# A minibinder for a Collinsella KOW domain protein

Our target is a KOW domain-containing protein from Collinsella. The site we are looking at combines the edge of a beta strand with a largely nonpolar helical surface, bordered by acidic residues.

Here is the target sequence: MQVATGRESKTVELIGRVLGHAVAARCFVPRFQFQRKVRGAWTLQEELLTPGYVYLTAKKTEVAELAERLRRVPAMTKLLATAGKITPLTQEETAWLLALTGPDHVVEPSIAVAEGDRIRVTDGPLKGFEAQIKKIDRHKRLAYVEGRLFGRPKVVKVGLEVVGRIERGADG

And here is our starting minibinder, 79 residues long: QEEYREFKRLFARFRRRYRGLSDYELAALLDRGRREYIKVAEFLRELERARSRRERRRLERELVQYLYRINGDYFIFVI

This is the structural model for those sequences.
Amino acid sequence: MQVATGRESKTVELIGRVLGHAVAARCFVPRFQFQRKVRGAWTLQEELLTPGYVYLTAKKTEVAELAERLRRVPAMTKLLATAGKITPLTQEETAWLLALTGPDHVVEPSIAVAEGDRIRVTDGPLKGFEAQIKKIDRHKRLAYVEGRLFGRPKVVKVGLEVVGRIERGADG
Amino acid sequence: QEEYREFKRLFARFRRRYRGLSDYELAALLDRGRREYIKVAEFLRELERARSRRERRRLERELVQYLYRINGDYFIFVI
């Protein structure tokens, strides 16, 4: 399994050096898993869910001090996606993110069936979120899902396998 | 008392098995009322009874959502 590396990983590492390992341990960079065909076999791959963003679990009472300490480091100012602001997710945004990622901060692939003109997710984190699926690439086993993050609509990629078709019962 | 001790045993086993849950979730539970930790204990019992990785992952997603929902002091921030 290949882990995406980049500015996000560097940011977490620098947070560890500046603020300590306890703070870095509360940081996370969400990923999603999807299947990709390599040499005729399907393998599980990972990519960043929201490239360019690092997340932190913290109390509001500590955030102002953490933000000030981060702003004192020029390299952090350059790396921060929010220009030095530490912004809370809303309760709804938090629920959505955690419903997809769980405690490991990785969105596992979902399994779905085609039902008429719709997709019904039978298993996985997209179950119950079918209305948010904007596009499916069945060839690449990806779904494009729109939720809200940072106060605005955000489309993320996640793994989705459509494993068959179910006809609706005979409509009488 | 007895429900709290059972909760602590279950939670300790869960933490050893699933390192993704943090001390923040535990702190939230220590300050909550009896109903909340009974609910978390039920989640943990269901996790022990789960027969598949898929069922276990679903329950983990539900548990972490619940922990953050009842947690009045801990938030997810974007940096």
């Amino acid at each position: 399994m290949q882990v995406a590396t980049g500015r996000e990983s560097k940011t977490v590492e620098l947070i560890g050096r500046v603020l300590g390992h306890a703070v870095a341990a509360r940081c996370f960079v969400p990923r999603f898993q999807f299947q990709r065909k390599v040499r005729g076999a399907w393998t599980l791959q990972e990519e960043l869910l929201t490239p360019g963003y690092v997340y932190l679990t913290a109390k509001k009472t500590e955030v102002a001090e953490l933000a000030e300490r981060l702003r004192r480091v020029p390299a952090m100012t350059k790396l921060l996606a929010t220009a030095g602001k530490i912004t809370p997710l809303t309760q709804e945004e938090t629920a959505w993110l955690l419903a997809l990622t769980g405690p490991d901060h990785v969105v596992e692939p979902s399994i779905a069936v085609a039902e008429g003109d719709r997709i019904r997710v039978t298993d996985g984190p997209l179950k119950g979120f079918e209305a948010q699926i904007k596009k499916i690439d069945r060839h690449k086993r990806l779904a494009y899902v729109e939720g809200r993050l940072f106060g605005r609509p955000k489309v993320v990629k996640v793994g989705l396998e459509v494993v068959g078709r179910i006809e609706r019962g005979a409509d009488g | 008392q007895e429900e709290y001790r059972e909760f602590k045993r279950l939670f300790a086993r869960f933490r050893r098995r699933y390192r993704g849950l943090s001390d923040y979730e535990l702190a939230a539970l220590l300050d909550r009322g009896r109903r909340e930790y009974i609910k978390v204990a039920e989640f943990l019992r269901e996790l022990e009874r789960a027969r598949s990785r898929r069922e276990r992952r679903r329950l983990e997603r539900e548990l972490v959502q619940y922990l953050y929902r009842i947690n009045g002091d801990y938030f997810i921030f974007v940096i």

Every statement about binding comes from a computed assessment of a modelled structure; nothing here is measured.

At the start, the binder's fourth helix lies across target Leu98, Ala99, Gly102 and Pro103, and its arginines reach target Asp104, Glu108 and Asp123. The binder's C-terminal strand makes backbone hydrogen bonds with target Val54, Leu56 and Ala58 on one side, and Thr87 and Leu89 on the other. We compare each variant with the current lead, initially this starting design.

## The terminal strand and the fourth helix

We begin with G20V/Y24G/I76W, which is predicted to destabilize the complex. Binder Gly20 and Tyr24 only graze the target, whereas Ile76 nestles among target Phe28, Tyr55, Leu89, Thr94 and Leu98. Tryptophan may be too large for that pocket, although the variant has no reliable bound structure and the other substitutions could contribute.

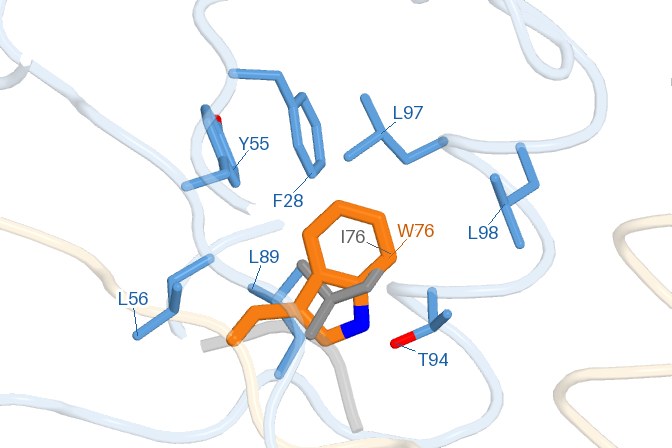
I76W is shown near target Phe28, Tyr55, Leu89 and Leu98, with the old side chain gray, the new one orange and target residues blue. Dashes in these pictures mark polar contacts in a single prediction; the discussion ignores those that don't recur across predictions.

E60W, on its own, is expected to reduce affinity. Binder Glu60 rests on target Pro103, close to the like charge of Asp104, so you might think that removing the acid would help. Perhaps the bulky indole costs more than that relief is worth, but its placement is too uncertain to tell.

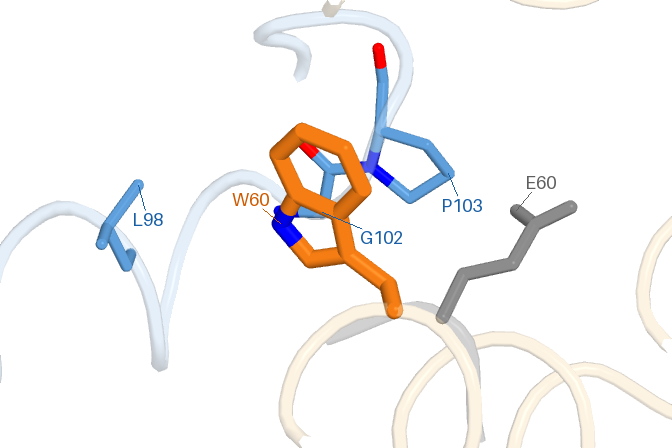
E60W appears beside target Leu98, Gly102 and Pro103.

Next comes D73G/Y74G/F77M, and predicted affinity falls. In the current lead, binder Asp73 touches target Lys59, Tyr74 covers target Thr57 through Lys59, and Phe77 sits against target Val63, Ile86 and Pro88. The variant cannot be placed with confidence. Adjacent glycines plausibly remove packing and loosen the strand, and we cannot separate that from the loss of the ring at 77.

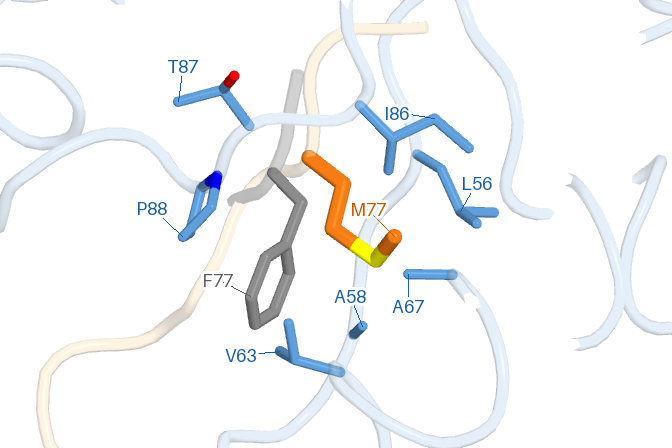
F77M is drawn with target Leu56, Val63, Ile86 and Pro88.

R53T/E60Y/F77L is predicted to destabilize the complex severely. Threonine cannot reproduce the salt bridge from binder Arg53 to target Glu108, position 60 again receives an aromatic ring, and leucine offers less surface than Phe77. Without a dependable model of the complex, all three remain suspects.

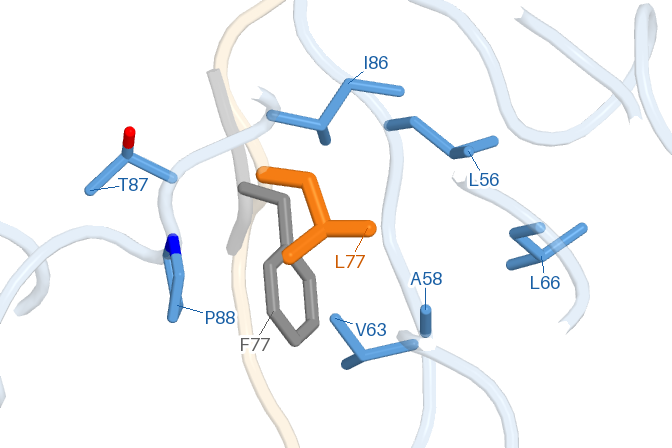
F77L is shown among target Leu56, Val63, Leu66 and Ile86.

With L21I/R53L/R61D, we expect reduced affinity. Binder Leu21 has no steady contact, but Arg53 pairs with target Glu108, and Arg61 hydrogen-bonds to the backbone of target Ala99 while lying against Gly102 and Pro125. The new contacts are unresolved. Still, removing two positive charges and adding a negative one seems a poor match for this acidic neighborhood.

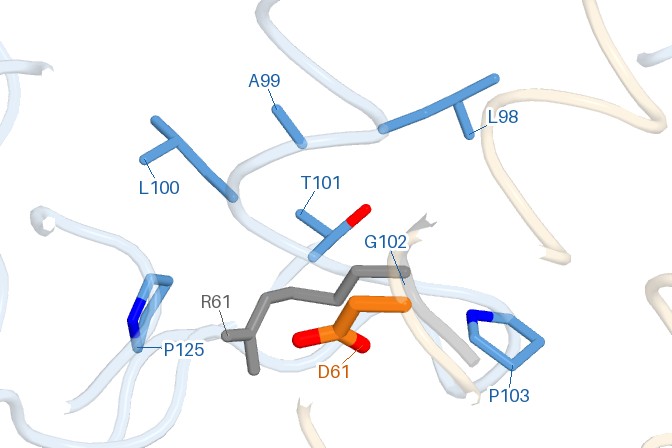
R61D, with the variant laid onto the earlier design's pose, appears near target Ala99, Gly102 and Pro125.

The single substitution V64G is predicted to destabilize the complex. Binder Val64 covers target Leu98, Gly102 and Pro103, and no convincing bound arrangement emerges without it. Glycine both removes a nonpolar side chain and tends to weaken a helix, so either effect could be responsible. The starting design remains the current lead.

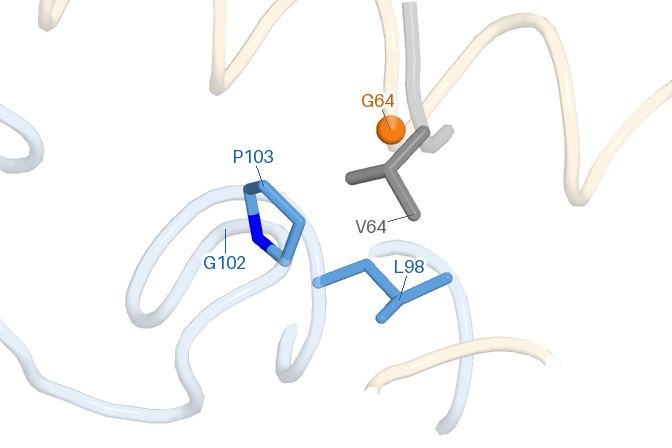
V64G faces target Leu98, Gly102 and Pro103.

Now take R57K/V64I/V78P, which is expected to enhance affinity. Binder Lys57 keeps the arginine's salt bridge to target Asp104, though in this model it only rests against Glu108. Binder Ile64 meets the same patch as valine, with an extra carbon to fill it. Binder Pro78 stays against target Tyr55, Leu89 and Phe150, giving up contact with Tyr53 and a backbone hydrogen bond to Thr87.

Proline has no amide hydrogen to donate, but its rigidity may compensate, or fuller packing at 64 may supply the gain. All three substitutions go forward in the current lead.

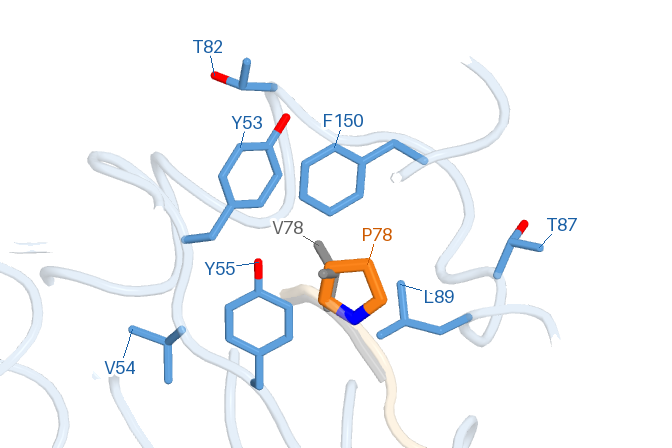
V78P is drawn with target Tyr53, Tyr55, Thr87, Leu89 and Phe150.

For R53K/E60F/F77L, the prediction is a large loss of affinity. This disturbs the binder's contacts with target Glu108, Pro103 and the pocket around Val63, and leaves no trustworthy bound structure. Notice the resemblance to R53T/E60Y/F77L: keeping a positive charge at 53 does not rescue a design with an aromatic at 60 and leucine at 77.

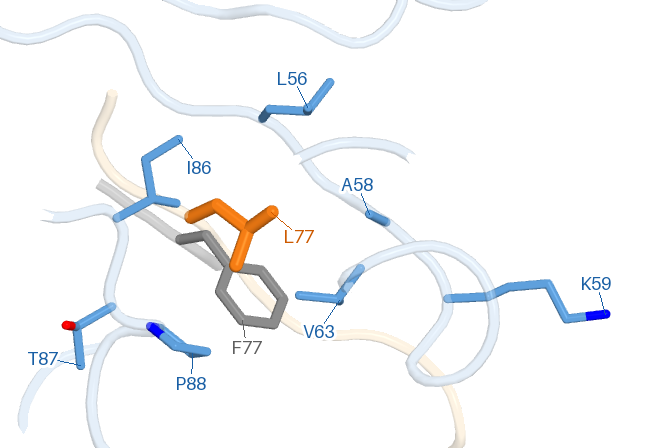
F77L appears beside target Ala58, Val63, Ile86 and Pro88.

## Where the helix meets the strand

Y24Q/Q65W/Y68H is predicted to destabilize the complex greatly. In the current lead, binder Tyr24 hydrogen-bonds to target Arg26 and Glu62, Gln65 lies on target Leu98 and Ala99, and Tyr68 hydrogen-bonds to target Thr57 while covering Thr94 and Leu98. We cannot say where the replacements settle. Tryptophan may crowd the target helix, and histidine may fall short of tyrosine's reach.

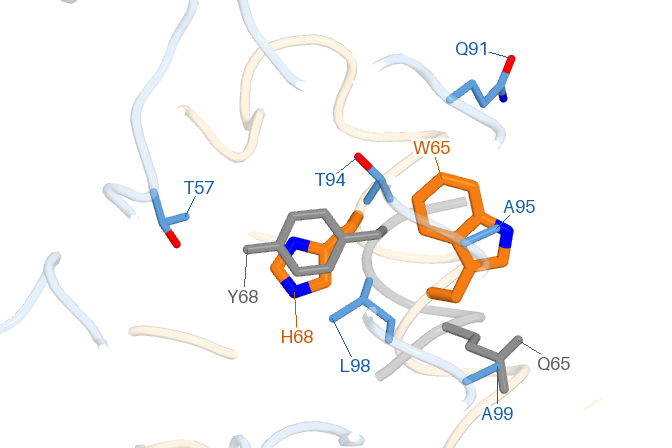
Q65W/Y68H is shown with target Thr57, Thr94, Leu98 and Ala99.

F75A, by itself, is predicted to stabilize the complex, and joins the current lead. Binder Ala75 loses the ring's contact with target Pro88, but keeps the backbone hydrogen bond to Ala58 and still touches Lys60. Meanwhile, the backbones of binder Gly72 and Asp73 gain hydrogen bonds to target Lys60. The smaller side chain apparently lets the preceding loop settle against the target.

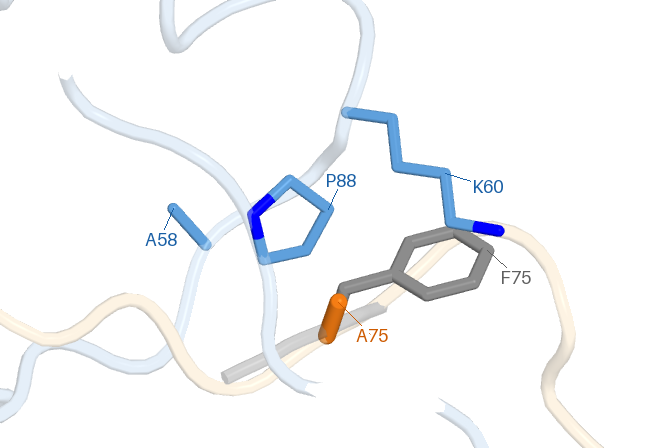
F75A sits beside target Ala58, Lys60 and Pro88.

Y24E/A27F/Q65V enhances expected affinity and is also carried forward. Binder Val65 keeps glutamine's contacts with target Leu98 and Ala99 and adds Ala95, a surface that should suit a compact nonpolar group. Binder Glu24 gives up tyrosine's contact with target Arg26, and Phe27 has no steady partner on the target. Valine is the most direct explanation, though it is not tested alone.

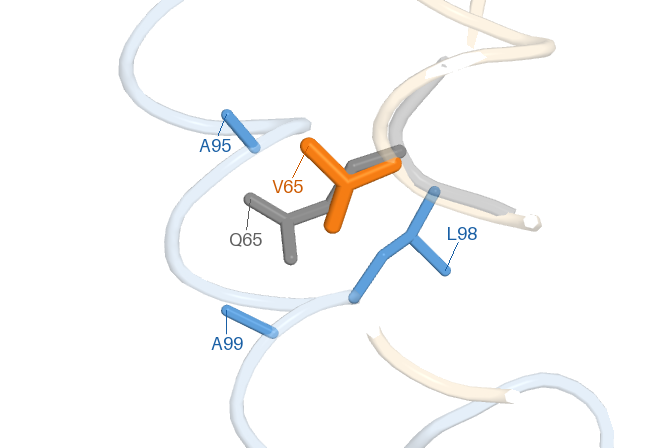
Q65V faces target Ala95, Leu98 and Ala99.

## The strand's tip and the outlying contacts

R54N/A75H/F77I leaves predicted affinity about where it is, so the current lead stays. Binder Asn54 replaces a salt bridge to target Asp123 with a hydrogen bond, and His75 reaches target Pro88. Binder Ile77 retains its backbone pairing and its contacts with target Val63 and Pro88, but loses Ile86 and Thr87. These changes may offset one another, or each may matter little.

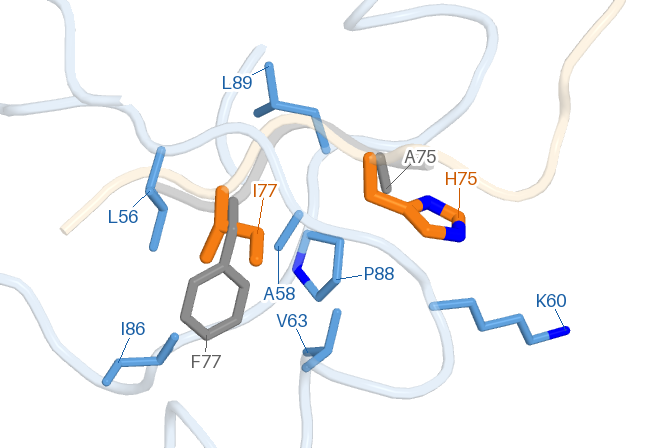
A75H/F77I is drawn with target Lys60, Val63, Ile86 and Pro88.

With Y74P/F77Y/I79L, the predicted stability of the complex is essentially unchanged, and again we keep the current lead. Binder Pro74 touches the same residues as tyrosine, and Tyr77 occupies the phenylalanine's pocket. Binder Leu79 trades target Leu80 for Leu56, Leu70 and Met76. Against that, binder Tyr68 loses its hold on target Thr57, which may cancel any gain.

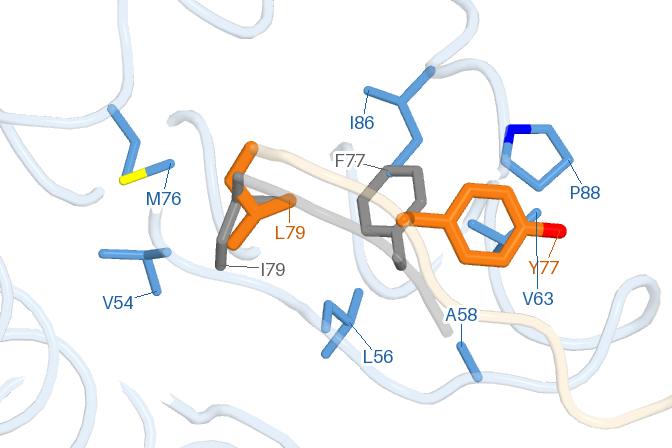
F77Y/I79L appears among target Val54, Leu56, Val63, Met76 and Ile86.

D23A/R34E/I79L is expected to enhance affinity greatly, and becomes the current lead. Binder Leu79 keeps the backbone hydrogen bond and packing with target Val54, and exchanges Leu80 for Leu56 and Ile86. Leucine branches farther from the backbone than isoleucine, which may suit this recess.

Binder positions 23 and 34 make no steady target contact before or after, yet Ser22 now meets target Arg26 and Phe28 and hydrogen-bonds to His105. Since I79L also appears in the preceding neutral variant, an indirect effect on this binder loop may well share the credit.

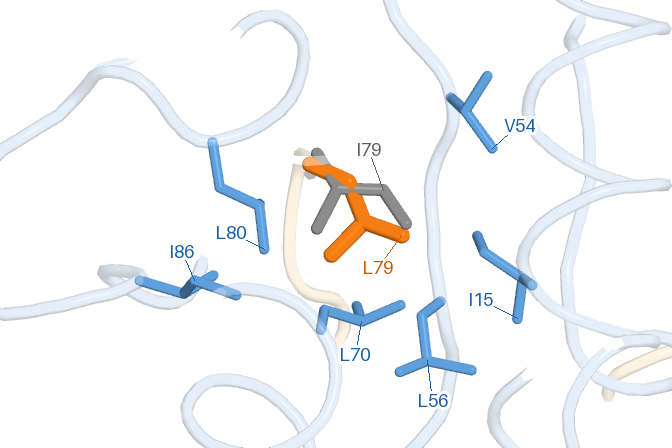
I79L is shown with target Val54, Leu56, Leu80 and Ile86.

E36G/D73E/F77Y sharply reduces predicted affinity. Binder position 36 makes no steady contact either way, and Tyr77 keeps most of phenylalanine's neighbors. Binder Glu73, however, loses the backbone hydrogen bond to target Lys60. Farther away, binder Arg17 loses its salt bridge to target Asp104, and Ser22 slips off target Arg26 and Phe28. The cost may therefore be spread around the rim of the interface.

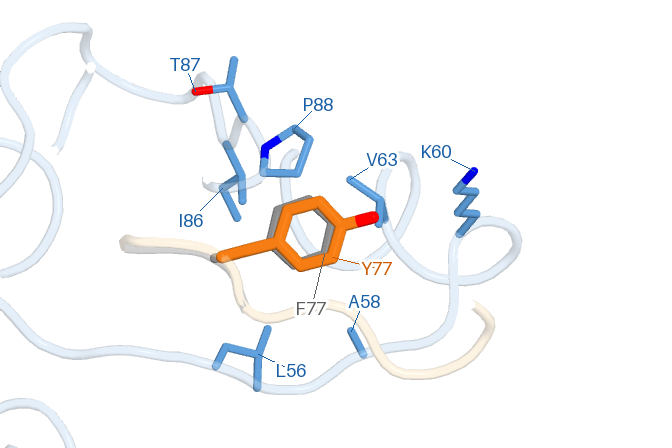
F77Y is drawn beside target Ala58, Lys60, Val63 and Pro88.

R54S/L63F/F77Y is predicted to destabilize the complex strongly. Binder Ser54 offers target Asp123 a hydrogen bond in place of a salt bridge, while Phe63, like the leucine before it, has no steady target contact. The same contacts of binder Arg17 and Ser22 disappear again. The shared Tyr77 might shift the binder to accommodate its hydroxyl, but it is tolerated in Y74P/F77Y/I79L, so any penalty would depend on context.

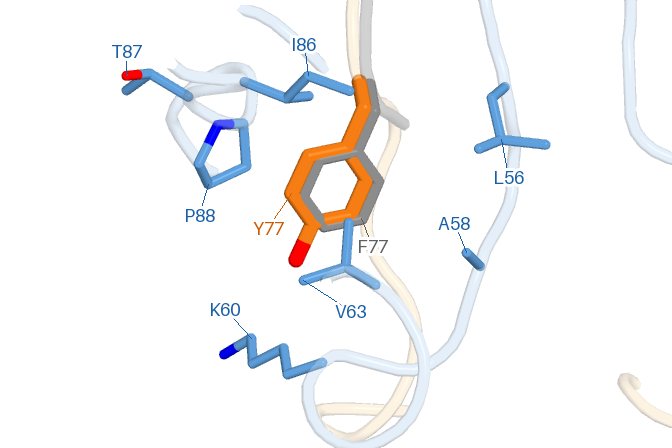
F77Y appears among target Leu56, Val63, Ile86 and Thr87.

## The interface as a whole

Our best design is therefore the one produced by D23A/R34E/I79L, which also carries R57K/V64I/V78P, F75A and Y24E/A27F/Q65V. Its interface is modelled with confidence, and its expected affinity is far above that of the start.

Here is its sequence: QEEYREFKRLFARFRRRYRGLSAEELFALLDRGEREYIKVAEFLRELERARSRRERKRLERELIVYLYRINGDYAIFPL

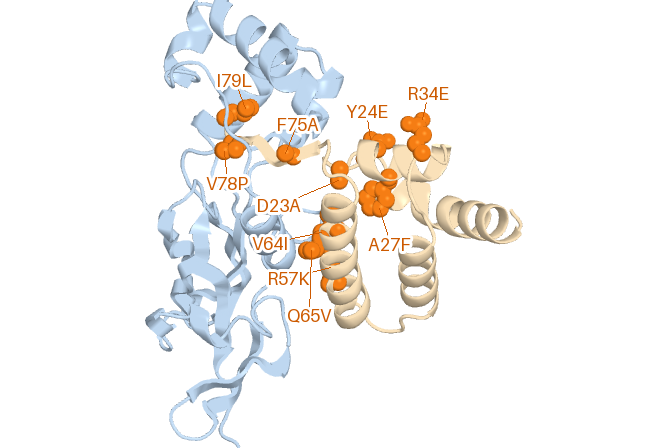
The whole final complex shows the target in pale blue and the binder in pale orange, with side chains that differ from the start as orange spheres.

So what does this target want? The predictions favor a binder strand that pairs with the backbone of target Val54, Leu56 and Ala58. Along it, they favor a small alanine at 75, the only gain isolated by a single substitution, followed by nonpolar Ile76, Phe77, Pro78 and Leu79. Binder Gly72 and Asp73 secure the approach to that strand at target Lys60.

On the binder helix, the favored designs put aliphatic Ile64 and Val65 around target Leu98, keep Tyr68 within reach of target Thr57, and retain positive side chains at 53, 54, 57 and 61 near the acidic rim. Binder Arg17 and Ser22 add support at the edge.

The predictions argue most directly against glycine at binder position 64 and tryptophan at 60. With less certainty, because the substitutions come in groups, they also discourage other aromatics at 60, tryptophan at 65 or 76, an acid at 61, glycines at 73 and 74, and leucine, methionine or tyrosine in place of Phe77.